# Shaping a minibinder against ribosomal protein bL17

An arginine in the N-terminal loop of large ribosomal subunit protein bL17 offers a partner a positive charge, a long aliphatic stem and an accessible backbone. The starting design, a 90-residue minibinder, gathers around it and extends across the neighbouring target helices.

Target sequence: MRHRIAHRKLNMPVSHRKALLKSLACSLFINKRIKTSLARAKEAQKIIERIITISKKDDTASRRLAFSYLQSKEAVKALYSEELNPVRERNGGYTRIVKIGPRKGDGAEMAVLELVF

Starting binder: GDEEEDDEGYAKRVMEKLKKIGEAIGIDDADDLLKYLLKKAKESKGKKRKRYAKKLRLLYIIVLLFYDDVDDLDIDEKEVEEFLDEVEKE

The two are predicted to dock like this:
Amino acid sequence: MRHRIAHRKLNMPVSHRKALLKSLACSLFINKRIKTSLARAKEAQKIIERIITISKKDDTASRRLAFSYLQSKEAVKALYSEELNPVRERNGGYTRIVKIGPRKGDGAEMAVLELVF
Amino acid sequence: GDEEEDDEGYAKRVMEKLKKIGEAIGIDDADDLLKYLLKKAKESKGKKRKRYAKKLRLLYIIVLLFYDDVDDLDIDEKEVEEFLDEVEKE
Repeated sequence: MRHRIAHRKLNMPVSHRKALLKSLACSLFINKRIKTSLARAKEAQKIIERIITISKKDDTASRRLAFSYLQSKEAVKALYSEELNPVRERNGGYTRIVKIGPRKGDGAEMAVLELVF
Repeated sequence: GDEEEDDEGYAKRVMEKLKKIGEAIGIDDADDLLKYLLKKAKESKGKKRKRYAKKLRLLYIIVLLFYDDVDDLDIDEKEVEEFLDEVEKE
């Protein structure tokens, strides 16, 4: 079987950070739903669902790595709270995106990204 | 336990240690190191198995959270997750 063309070096990405994605993820875990552009919701959804998958195992290392990404104690507490147990117990489909139409100005398609309980 | 220092540094320090492990065996690619660690953990028993499984889990989490474009990992994510579940229950 052939490997993918792109190789993933064993280095932390130096300049790749999506401060907005971290903020959206934190807001989602704390508030359970967020309003943003559809493009941002789809992008955030990918990382948020991975964080939820990782959180299914509650140990010190996973919490510290989740915090390394989220950079918010409040968000990590919310992620591992009993309130989110119904979300974590799902077999995928932890979030959904609801389209709410274009916004004024640039016409970006807007959406609500929310946890599925 | 670990200190509540800058936890951005925690992920970086973990990856630096994993990189040294890869260097020692001639691996500089995250996908290849994931496969190597999965293989070594499956081949091992007792404490050695748990040590390899822990390294696998840490690398797996870092790759999923911090790397771009990981939808196409060259390792079966379900296989990794199921294996790590098995080790946790032992």

All structures and binding effects here, however plausible, are computed rather than measured. Each round mutates the parent sequence, meaning the best design so far.

## Round 1: D6Y

Binder D6 lies in the N-terminal loop and has no lasting contact with the target. In the prediction, D6Y seems to help binding, and it is carried forward. The tyrosine only grazes target F67, while binder D7 loses a salt bridge to target R64. An aromatic ring may suit this surface better than a carboxylate, though so light a contact explains little.

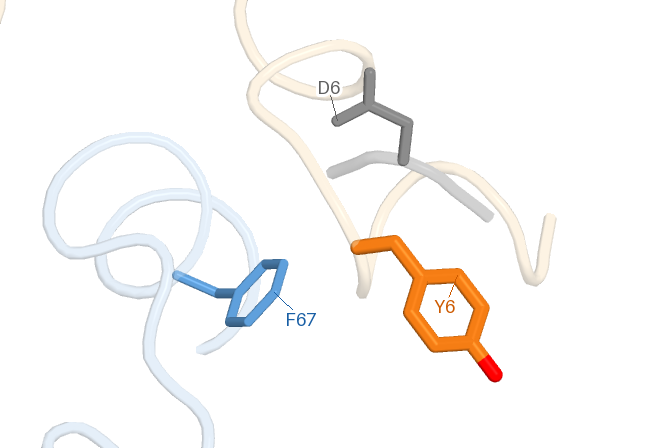
D6Y beside target F67, with the old side chain gray, the new one orange and the target blue. Throughout, dashed lines are the polar contacts of just the one model drawn; the description keeps to bonds found in a majority of the models.

## Round 2: A11S and R57G

In binder helix 1, the A11 backbone hydrogen-bonds to target S68. In helix 3, R57 lies against target K57 and pairs with target D59. What A11S with R57G does to predicted binding is reduce it, so the parent sequence stands. Serine adds a hydrogen bond to S68, but glycine makes no stable contact. The lost salt bridge or glycine's poor helix propensity could be responsible, although neither mutation is isolated.

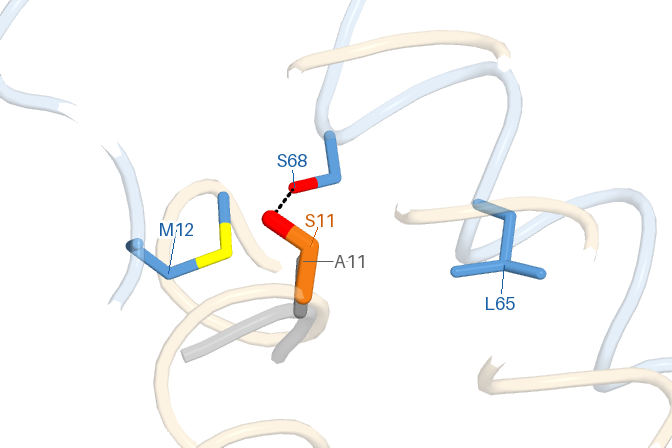
A11S with target M12, L65 and S68.

## Round 3: L64M and D72N

Binder L64, in helix 3, rests against target R50, and loop residue D72 forms a salt bridge with target R8. If L64M and D72N are introduced, the computed verdict is improvement, and both are kept. Methionine stays against R50, asparagine merely brushes R8, and binder Y6 gains contact with target R63. A flexible methionine may fit the arginine stem better, but the credit belongs to the pair.

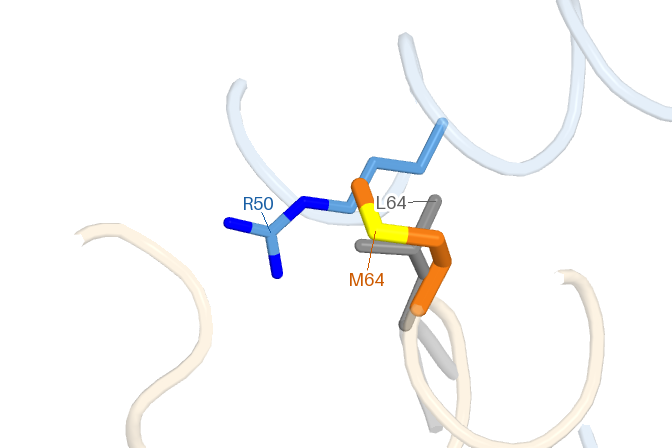
L64M with target R50.

## Round 4: Y6W

Binder Y6 now nestles among target R63, F67, K73 and V76. Y6W likely makes a looser binder, by prediction, and tyrosine stays. Tryptophan retains most of these neighbours but exchanges R63 for target K77. The larger ring may sit less comfortably on the patch.

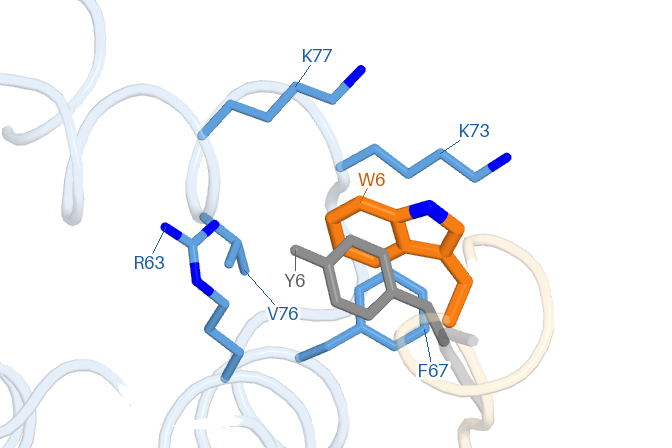
Y6W with target R63, F67, K73, V76 and K77.

## Round 5: R57M and Y67S

Binder R57 pairs with target D59. Binder Y67, in the loop after helix 3, lies against target R8 and P13 and hydrogen-bonds to the backbone of target K9 and N11. For the modelled complex, R57M with Y67S is a strongly affinity-reducing change and is discarded. Methionine finds no regular partner, and serine makes only a backbone hydrogen bond to target K18. Losing the salt bridge, the tyrosine's hold on the target loop, or both probably accounts for the drop.

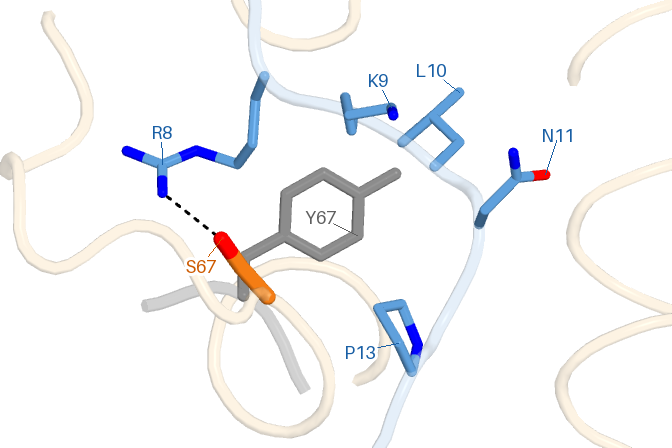
Y67S with target R8, K9, L10, N11 and P13.

## Round 6: Y6M and Y67G

Binder Y6 covers the patch around target F67, while binder Y67 holds the target's N-terminal loop. It seems from the prediction that Y6M with Y67G is very unfavorable to binding, and neither is kept. Methionine just skims F67, and glycine offers only a backbone hydrogen bond to target K18. New salt bridges to target K46 and R50 apparently cannot replace the rings.

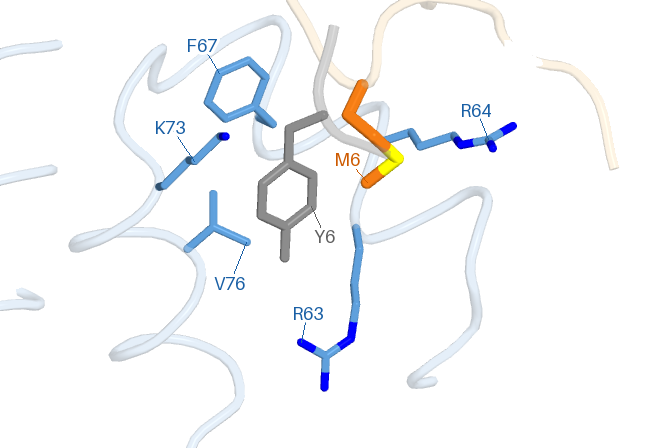
Y6M with target R63, R64, F67, K73 and V76.

## Round 7: R13K and I62Y

Binder R13, in helix 1, sits near the like charge of target R64, and I62, in helix 3, contacts target M12 and L65. As modelled, R13K with I62Y seems to hurt binding, leaving the parent sequence in place. Lysine stays clear of the target, and tyrosine keeps M12 but loses L65. Binder K12 and F66 also lose M12, suggesting that the bulky ring disturbs its neighbours.

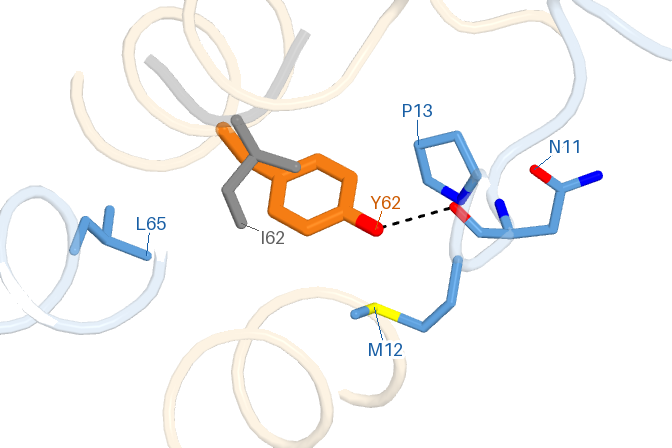
I62Y with target N11, M12, P13 and L65.

## Round 8: D7E and F66Y

Binder loop residue D7 lightly contacts target F67 and S68, while F66, in helix 3, sits against target M12, S68 and Y69. The effect of D7E with F66Y is to reduce predicted binding sharply, and both are dropped. Glutamate behaves much like aspartate. Tyrosine reaches target P13 and H16 and hydrogen-bonds to S68 and the Y69 backbone. These added contacts do not explain the loss, though burying a hydroxyl may cost more than its bonds repay.

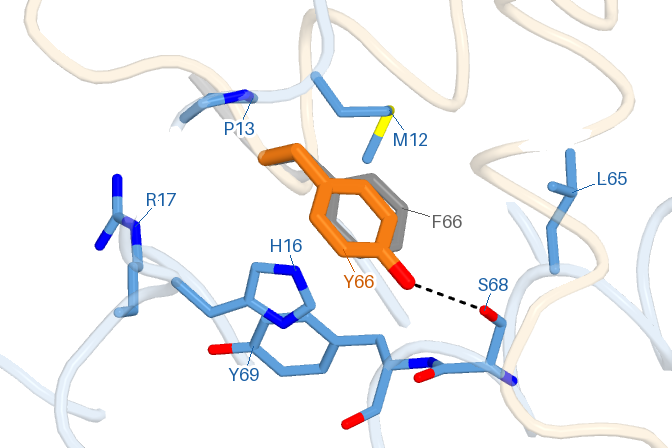
F66Y with target M12, P13, H16, S68 and Y69.

## Round 9: Y6Q

The ring of binder Y6 meets target R63, F67, K73 and V76. If Y6Q is introduced, the predicted verdict is impairment, so tyrosine remains. Glutamine keeps F67 and K73 but gives up R63 and V76. A slender, polar side chain probably covers this patch less well.

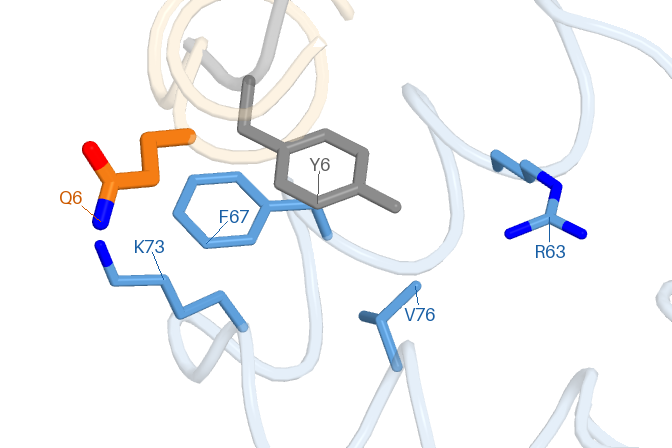
Y6Q with target R63, F67, K73 and V76.

## Round 10: G9N and L84T

Neither binder G9, in helix 1, nor L84, in helix 4, consistently touches the target. G9N with L84T is predicted to make a tighter binder, and both enter the parent sequence. Asparagine grazes target S68, and threonine grazes target K57. Elsewhere, binder L58 and I61 gain contact with target A61 and S62, respectively. The benefit may come indirectly, from a reseating of helix 3.

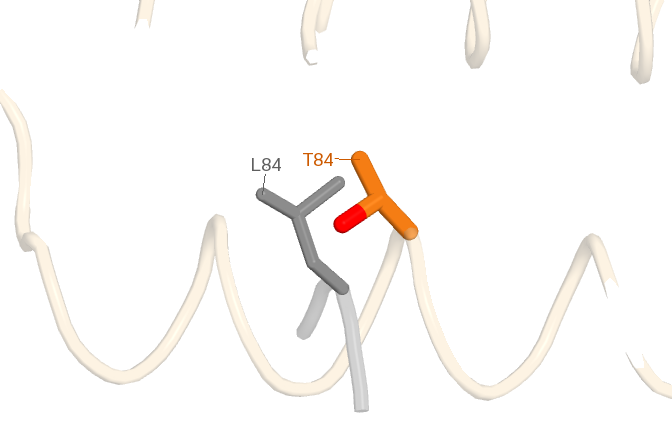
L84T, with no target residue near enough to be drawn.

## Round 11: I61N and Y67I

Binder I61, in helix 3, presses against target I54, S62 and L65, while binder Y67 bonds to the target loop's backbone. In the computed complex, I61N with Y67I lowers affinity greatly and is set aside. Asparagine places a polar amide against the hydrophobic I54 and L65. Isoleucine loses the tyrosine's hydrogen bonds and scarcely reaches target R8, N11 and P13. Either mismatch could be costly.

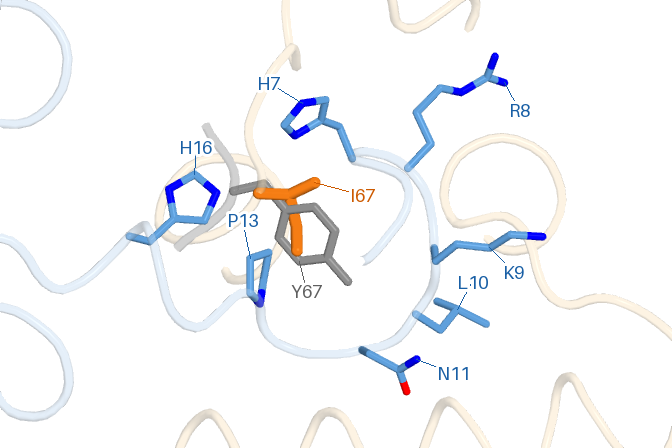
Y67I with target R8, K9, N11 and P13.

## Round 12: E3D and E8P

In the binder's N-terminal loop, E3 has no fixed partner and E8 hydrogen-bonds to target Q71. It seems that E3D with E8P is inconsequential for predicted binding, and the parent sequence is retained. Aspartate remains free, while proline leans on target F67. New packing may offset the lost hydrogen bond.

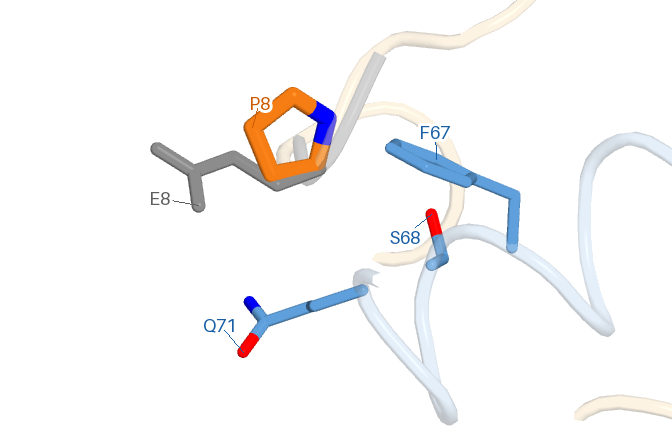
E8P with target F67, S68 and Q71.

## Round 13: E8P and L37F

Binder E8 bonds to target Q71, whereas L37, in helix 2, makes no sustained target contact. E8P with L37F seems not to matter for computed binding, and neither is adopted. Proline again trades Q71 for target F67. Phenylalanine does not engage the target, which may be why its bulk adds nothing evident.

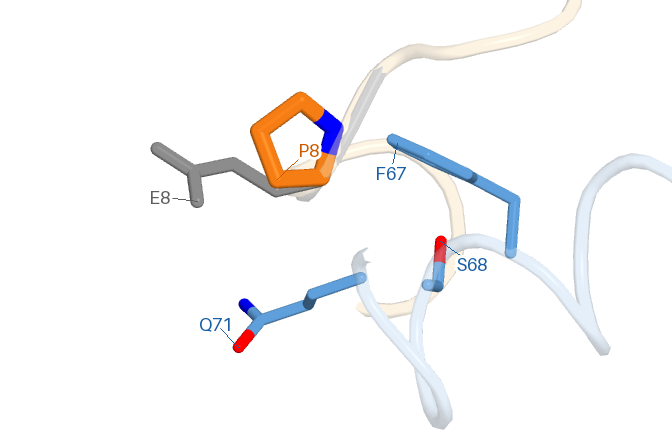
E8P beside target F67, S68 and Q71.

## Round 14: L58K

Binder L58, in helix 3, rests on target A61. What L58K does to predicted binding is reduce it severely, so leucine stays. Lysine makes no lasting contact, and salt bridges from binder D29 to target R4 and binder E88 to target K57 disappear. A positive charge probably fits badly at a nonpolar spot on this basic target, and the distant losses suggest that the whole binder shifts.

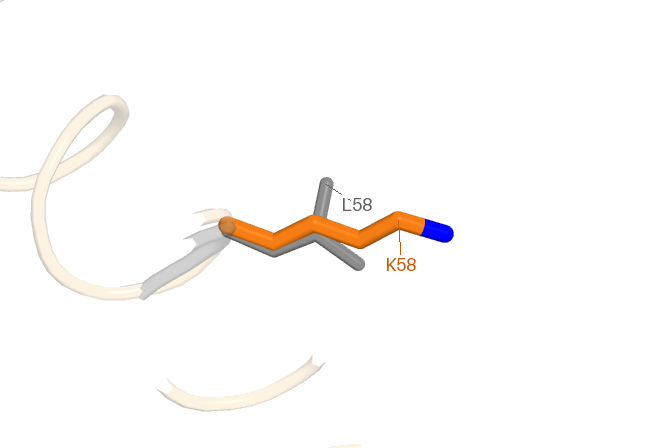
L58K, with the old binder overlaid on the new pose and no target residue near enough to be drawn.

## Round 15: Y6F and D31A

Binder Y6 contacts target F67, K73 and V76, and D31, in helix 2, forms salt bridges with target R4 and R8. With Y6F and D31A introduced, the expected result is impaired binding, and both are declined. Phenylalanine preserves the ring's contacts and adds target K77, whereas alanine loses both arginines. The missing charge pairs are a likely cause, though the missing hydroxyl may also matter.

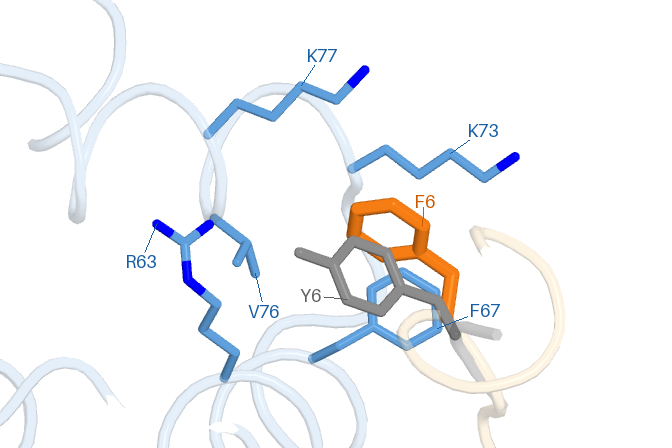
Y6F with target R63, F67, K73, V76 and K77.

## Round 16: D2E and E8P

Binder D2 has no regular target partner, and E8, in the same loop, bonds to target Q71. D2E with E8P likely leaves the modelled binder neither tighter nor looser, so the parent sequence continues. Glutamate stays unengaged. Proline contacts target F67 and Q71, and its backbone hydrogen-bonds to target S68, apparently an even exchange.

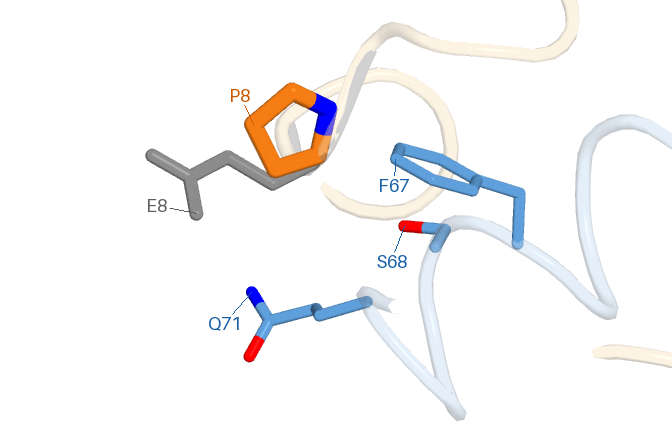
E8P near target F67, S68 and Q71.

## Round 17: Y6D and M64L

Binder Y6 lies on target F67, K73 and V76, while binder M64 meets target R50 through packing and a backbone hydrogen bond. Y6D with M64L, which restores the starting residues, is predicted to be an affinity-reducing change and is not retained. Aspartate keeps only F67, and leucine touches R50 without the hydrogen bond. The result agrees with the earlier advantage of tyrosine but leaves methionine's own contribution unresolved.

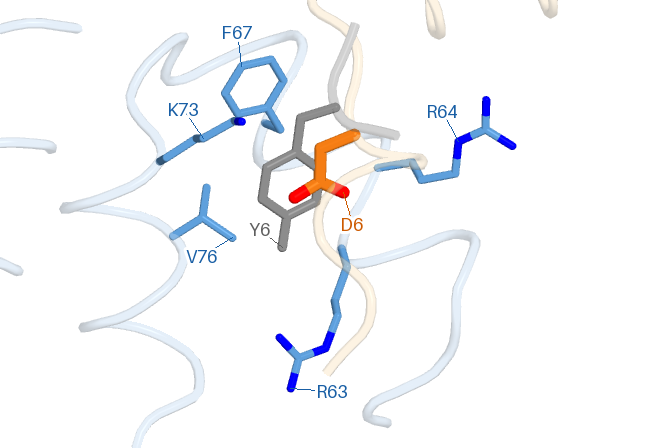
Y6D with target R63, R64, F67, K73 and V76.

## Round 18: E4D and E8P

Binder loop residue E4 makes no persistent contact, while E8 has its hydrogen bond to target Q71. It seems that E4D with E8P makes no real difference to predicted binding, and neither is carried forward. Aspartate finds no partner, and proline meets target F67 with a backbone bond to target S68. Position 8 appears to accommodate either way of touching the target.

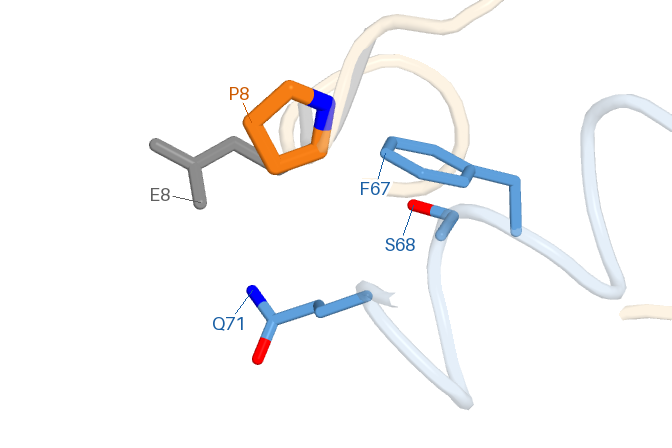
E8P alongside target F67, S68 and Q71.

## What bL17 wants from a binder

The best design is the one from round 10, carrying D6Y, G9N, L64M, D72N and L84T. It is predicted to bind far better than the starting design, with a confidently modelled interface.

Final binder: GDEEEYDENYAKRVMEKLKKIGEAIGIDDADDLLKYLLKKAKESKGKKRKRYAKKLRLLYIIVMLFYDDVDNLDIDEKEVEEFTDEVEKE

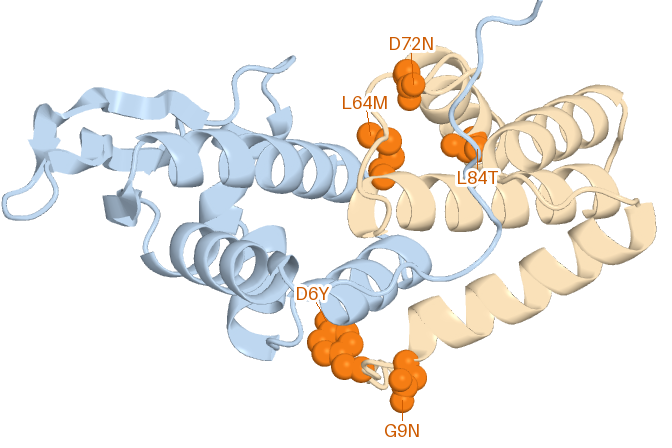
The final complex, with the target pale blue, the binder pale orange and the side chains that differ from the start as orange spheres.

The predictions favor a nonpolar face on binder helix 3, where L58, I61, I62, L65 and F66 meet the target's helices and its loop residue M12, with binder M64 alongside target R50. They also favor tyrosine at binder positions 6 and 67. The first covers the patch around target F67 and outperforms aspartate, glutamine and tryptophan. The second combines packing with hydrogen bonds to the target loop, and every variant lacking it fares far worse, although each carries another mutation.

Around this core, the favored design pairs binder D31 with target R4 and R8, binder D85 and E88 with target K57, and binder R57 with target D59. Acidic swaps at binder positions 2 to 4 and proline at 8 appear tolerated.

The clearest thing to avoid in the binder is lysine at 58. Paired mutations also caution against a polar residue at 61, tyrosine at 62 or 66, and removing the charge at 31 or 57.